The target is the protein Sensors of blue-light using FAD, or possibly a single domain of it.

Target sequence: MIQLVYASRPLGFDAAILSCILVQARAFNAKHDLTGALICRNDLYLQLIEGPQDTVTSLYERIKQDDRHANIIELVRRPVQFRLFPAWAMRDDPVQSWMWSREDVAAGRVENAGVDEVLAVFVRLANKKPTVVTQTVPE

Starting minibinder: SFKEDMKKKLKKLTSEQLREIFRVLLYAASDDKNPDPNEDKKYTDDEIIDKIIEFFKDMPNIQEYYIYLYGLN

Structure prediction before any mutation:
């Protein structure tokens, strides 16, 4: 199983485009054993995808051909034994203080971020949900 | 105790695995997003383990993630 993170620039950003992306992503991910998180801002798409290597690779090739965004850059690709987001997570989010600012994105800081910094965005996102508090103890 | 059990688990990891976990957690906990990328080099492996456990106190979902990620359960 692999974990892949990419960033891209939205081409046109409105509620209809976001709704379409969300419906398509949820249907595809459920059908193909994919999980992850998608951060949608008017200046940045940032996505983590987890699942079987062939499926993640095939999805990423489709994502790179999608004309709803441009300037796609792969930030992380690594083997993993466990999912950071075992259920699909979606965030449409105005800029928050703990994420890259609009100025950081415009200055190219995302494209130059190290693996640890990129993963930390999603680690902090995964910890933010109250579902941590409601997580059922196995057995 | 829970802390002693967690130390035993983390000691199974390599130095590089521990330092990768530490660096990611340091970034995740930093509001200014400019932690020293060499901060892990200031500490021994045992000190890194103690710091990871401190981070886990504030990030319980992330504790579980790393335990399963490295098969430490």
């Amino acid at each position: 199983m692999i974990q892949l993170v990419y960033a891209s620039r939205p081409l046109g950003f409105d509620a209809a485009i976001l709704s379409c992306i969300l419906v398509q992503a949820r249907a595809f991910n459920a059908k193909h054993d994919l999980t992850g998180a998608l951060i949608c801002r008017n200046d940045l798409y940032l996505q983590l995808i987890e699942g079987p290597q062939d499926t993640v690779t095939s999805l990423y090739e489709r994502i790179k051909q999608d004309d709803r965004h441009a300037n796609i850059i792969e930030l992380v690709r690594r083997p993993v034994q466990f999912r950071l987001f075992p259920a699909w997570a979606m965030r449409d989010d105005p800029v928050q203080s703990w994420m890259w600012s609009r100025e950081d994105v415009a200055a190219g800081r995302v494209e130059n971020a190290g693996v640890d910094e990129v993963l930390a965005v999603f680690v902090r996102l995964a910890n933010k949900k109250p579902t941590v508090v409601t997580q059922t103890v196995p057995e | 105790s829970f802390k002693e059990d967690m130390k035993k688990k983390l000691k199974k990891l390599t130095s590089e695995q521990l330092r990768e976990i530490f660096r990611v957690l340091l970034y995740a906990a930093s509001d200014d997003k400019n932690p020293d990328p060499n901060e892990d080099k200031k500490y021994t492996d045992d000190e890194i383990i103690d710091k990871i456990i401190e981070f886990f106190k504030d990030m319980p979902n992330i504790q579980e993630y790393y335990i399963y990620l490295y098969g430490l359960n």

All structures and binding effects here are computed predictions, not measurements.

## Mutant 1: R23Y and N61L

With R23Y and N61L, the binder is far inferior to its parent by the score. Binder R23 packs against target D116 and forms a salt bridge with it, which neutral tyrosine cannot do. N61 only grazes target A126, N127 and K129. The mutant has no reliable placement, so the lost charge is only a suspect.

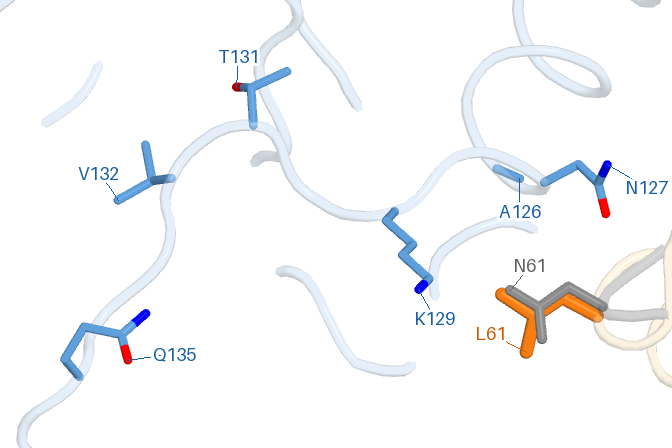
N61L near target A126, N127 and K129, with the old side chain gray, the new one orange and target residues blue. Dashes in these pictures mark polar contacts in a single prediction; the text goes by what most predictions agree on, which may be fewer bonds.

## Mutant 2: Y27A and N34D

Y27A with N34D also scores as far inferior. The binder's Y27 ring lies across target D116, E117 and A120, whereas alanine merely brushes A120 and R124. In the binder's loop, D34 gains a salt bridge to target R109 but sits near the like-charged D104. Binder R23, A28 and I62 also lose some packing, suggesting a looser fit that the new bridge cannot offset.

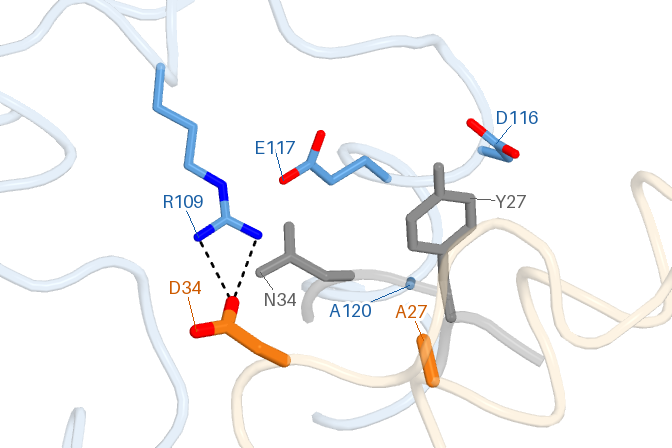
Y27A and N34D with target R109, D116, E117 and A120.

## Mutant 3: L69E

L69E is superior by the score and becomes the parent. In the binder's last helix, leucine rests on target V80 and F82. Glutamate packs against V80 and Q81 and hydrogen-bonds to the backbone of Q81 and F82. A carboxylate can accept bonds from exposed loop amides, though these need not be the source of the gain.

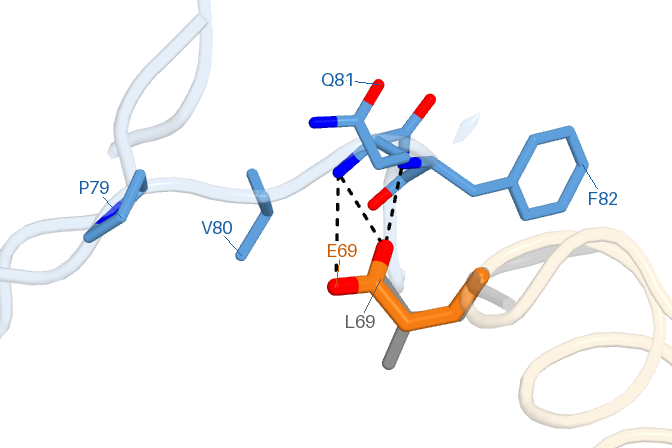
L69E beside target P79, V80, Q81 and F82.

## Mutant 4: R23M and A28L

Combining R23M and A28L gives a far inferior score. Methionine cannot keep the salt bridge to target D116. Binder A28 nestles against target A120 and V123, with a backbone hydrogen bond to R124, so leucine may be too bulky. No dependable pose emerges, and either edit could be responsible.

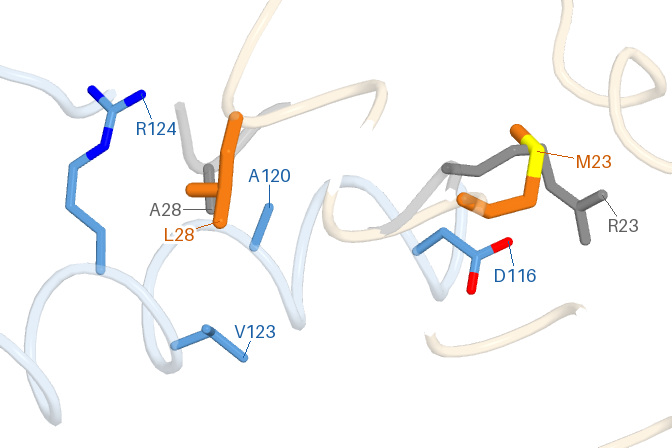
R23M and A28L with target D116, A120, V123 and R124.

## Mutant 5: M59S and P60F

The M59S and P60F mutant is inferior to the parent. Binder position 59 trades packing on target N127 for a hydrogen bond, while F60 loses proline's faint touch on that residue. Binder D58 also loses its backbone bond to N127, and I62 its packing on A126. Removing a proline at the start of a helix may unsettle this corner, but the edits cannot be separated.

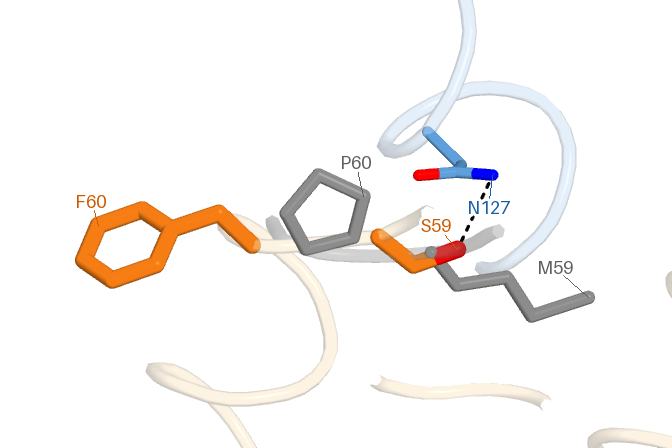
M59S and P60F beside target N127.

## Mutant 6: R23W and Y65L

By the score, R23W plus Y65L is far inferior. Binder Y65 hydrogen-bonds to target R78 and packs against F82, R83 and L84. Leucine has neither its ring nor its hydroxyl, and tryptophan lacks R23's charge for target D116. Two anchors change together, and the model cannot place the binder with confidence.

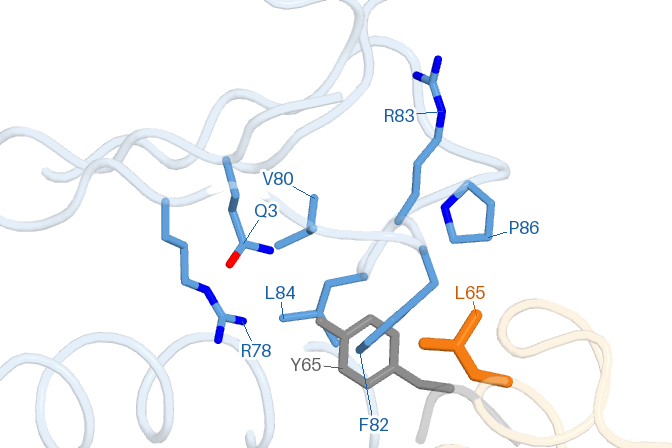
Y65L with nearby target residues, including R78, F82, R83 and L84.

## Mutant 7: E20S and V24I

E20S with V24I earns a superior score, and both edits carry forward. In the parent, binder E20 only skims target D116, a fellow acid. Serine removes the negative charge and hydrogen-bonds to D116, a plausible benefit. Binder I24 covers the same target residues as valine: D116, L119, A120 and V123. The gain comes despite the loss of binder D58's backbone bond to N127.

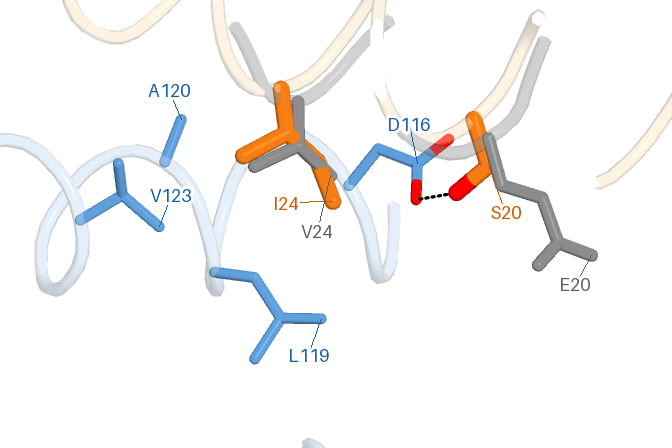
E20S and V24I against target D116, L119, A120 and V123.

## Mutant 8: E69M

E69M scores about level with the parent, which keeps glutamate. Methionine packs only on target V80, giving up the Q81 packing and both hydrogen bonds to the target backbone. Those bonds therefore look dispensable, and the contacts do not explain why glutamate outperformed leucine.

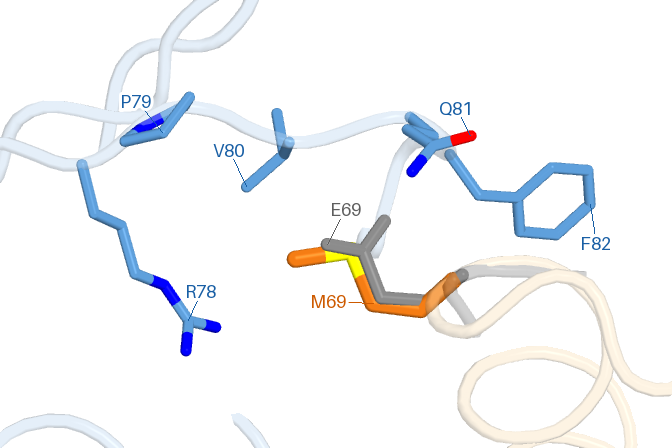
E69M with target R78 through F82.

## Mutant 9: S20K and Y65M

Together, S20K and Y65M are far inferior by the score. Despite its opposite charge, lysine hardly reaches target D116, and serine's hydrogen bond is gone. Methionine retains target F82 but loses tyrosine's contacts with R78, R83 and L84, while binder Y68 slips off F82. New bonds from binder N61 to target N127 do not compensate. Either edit may contribute.

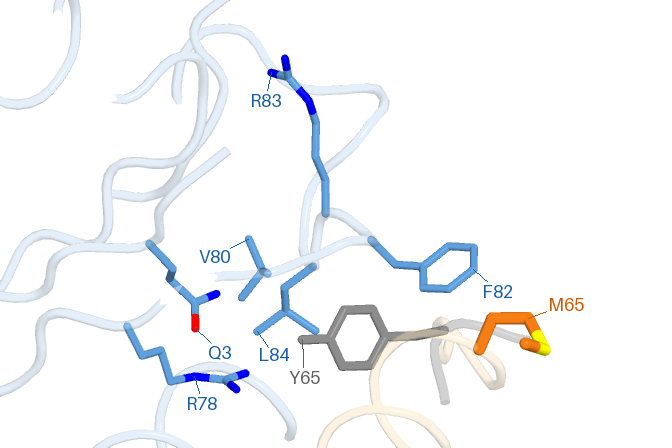
Y65M near target R78, V80, F82, R83 and L84.

## Mutant 10: L25F

L25F comes out inferior. Binder L25 just brushes target V123, and phenylalanine packs against it more fully. Binder N61 gains contacts with target N127, but Y65 loses its hydrogen bond to R78. The larger ring may shift the binder's helices, so an added contact need not mean a better fit.

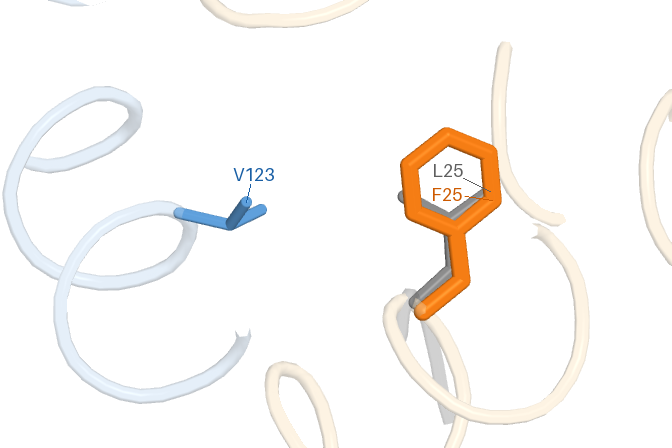
L25F beside target V123.

## Mutant 11: Y68H

The score is essentially unchanged by Y68H, and the parent stays. Histidine packs on target F82 as tyrosine does, so a smaller, more polar ring seems acceptable here.

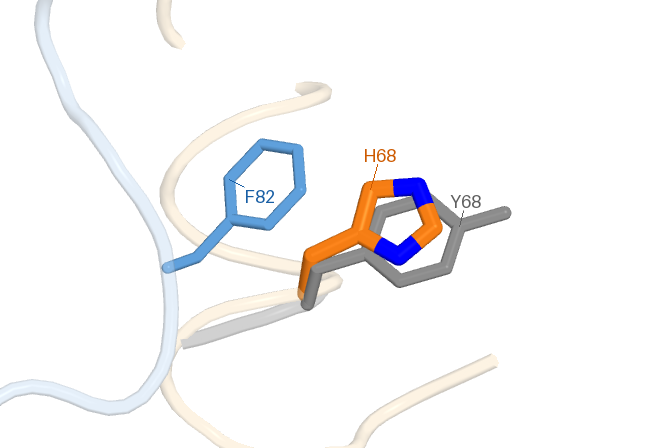
Y68H beside target F82.

## Mutant 12: L25D

L25D is far inferior by the score. Aspartate loses leucine's light contact with target V123, and binder I62 no longer packs on A126. That is little lost contact for so large a drop. With phenylalanine also unfavorable, L25 may mainly support the binder's own fold, where both size and hydrophobicity would matter.

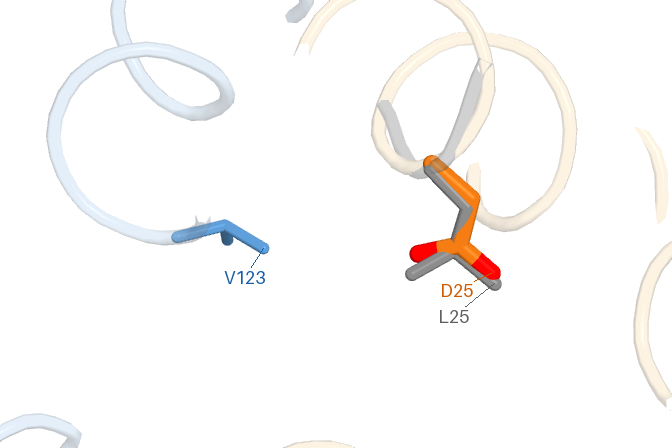
L25D near target V123.

## Mutant 13: A29E

A29E roughly ties with the parent and is not kept. Both alanine and glutamate only graze target R124. No salt bridge forms, so having an opposite charge nearby appears insufficient.

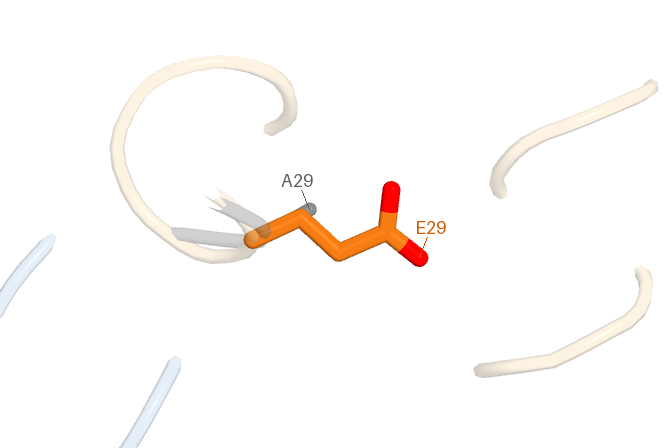
A29E, with no target residue close enough to be drawn.

## Mutant 14: I24V

Reverting with I24V leaves the score about the same, so the parent retains isoleucine. Both side chains pack on target D116, L119, A120 and V123. This implies that E20S supplied most of the gain in mutant 7.

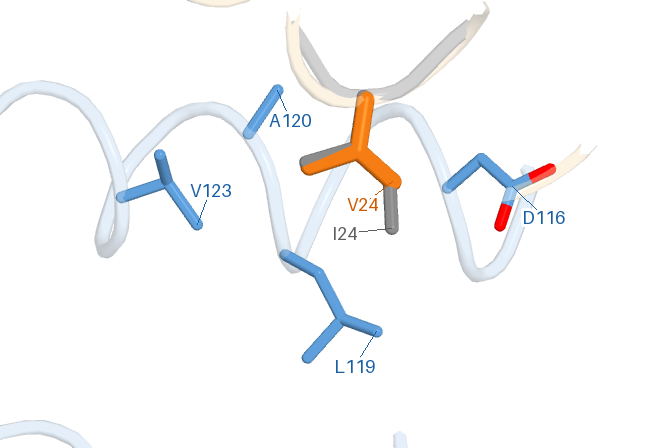
I24V against target D116, L119, A120 and V123.

## Mutant 15: I24R

With I24R, the score is far inferior. Isoleucine sits on the largely nonpolar patch of target L119, A120 and V123, beside D116, while the arginine mutant has no trustworthy pose. A long, charged side chain probably fits poorly where compact valine and isoleucine both serve.

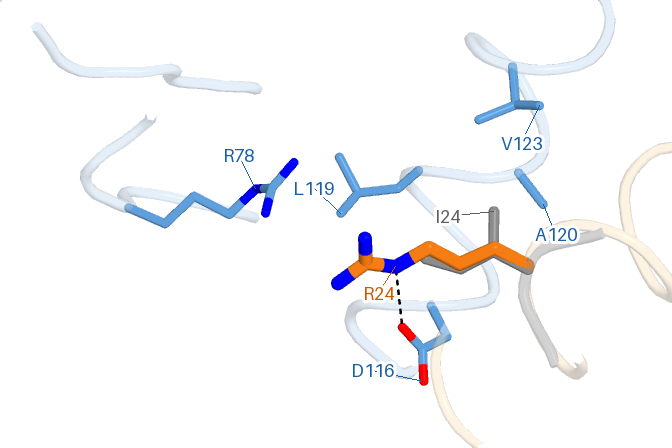
I24R with target R78, D116, L119, A120 and V123.

## Mutant 16: E64D

E64D makes no clear difference to the score, and the parent stands. Neither acid at binder position 64 holds a lasting contact with the target, which likely explains why shortening it matters little.

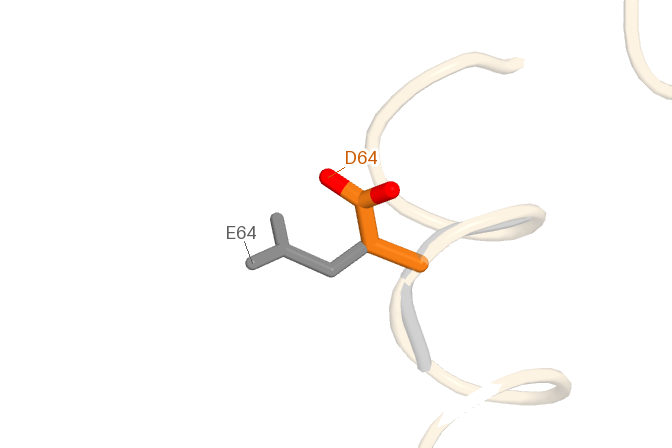
E64D, with no target residue near enough to be shown.

## Mutant 17: Y68G

Y68G scores on a par with the parent and is not adopted. Glycine gives up the ring's packing on target F82, leaving only glancing contact with Q81 and F82. Along with the histidine result, this suggests that Y68 contributes little despite touching the target.

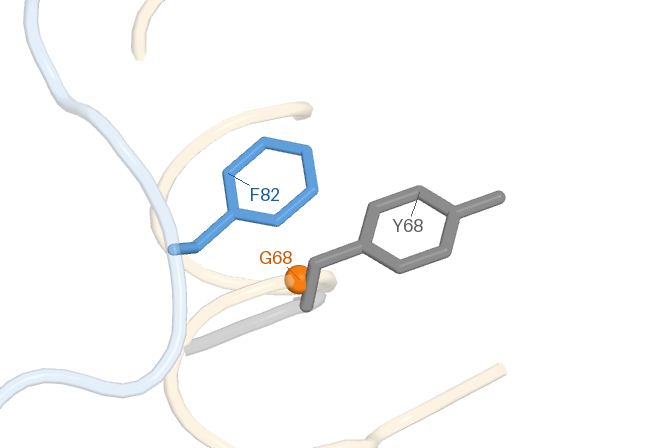
Y68G near target F82.

## What this target wants

The best design is mutant 7, carrying E20S, V24I and L69E. It is far superior to the start by the score, and its interface is predicted with confidence.

Final sequence: SFKEDMKKKLKKLTSEQLRSIFRILLYAASDDKNPDPNEDKKYTDDEIIDKIIEFFKDMPNIQEYYIYEYGLN

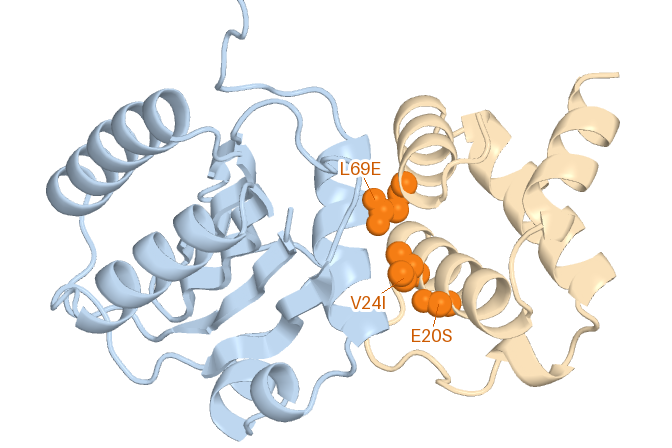
The final complex, with the target pale blue, the binder pale orange and side chains that differ from the start as orange spheres.

The predictions favor a binder helix lying along the target from D116 to R124. It takes a small hydrogen-bonding serine at 20 for target D116, and valine or isoleucine at 24 for L119, A120 and V123. They also favor keeping R23 for its salt bridge, Y27 for broad packing and A28 for its close fit, although these three were changed only alongside other edits. Just beyond the helix, binder D31 pairs with target R124.

On the other side of the interface, binder M59 and I62 pack around target N127, and aromatic Y65 spans R78 and F82 through L84. M59 and Y65 look worth keeping, again on evidence from paired edits. Position 69 favors glutamate, with methionine about as good, while 29, 64 and 68 tolerate the changes tried.

The predictions argue against arginine at 24, aspartate or phenylalanine in place of L25, and giving up established anchors for a new contact elsewhere.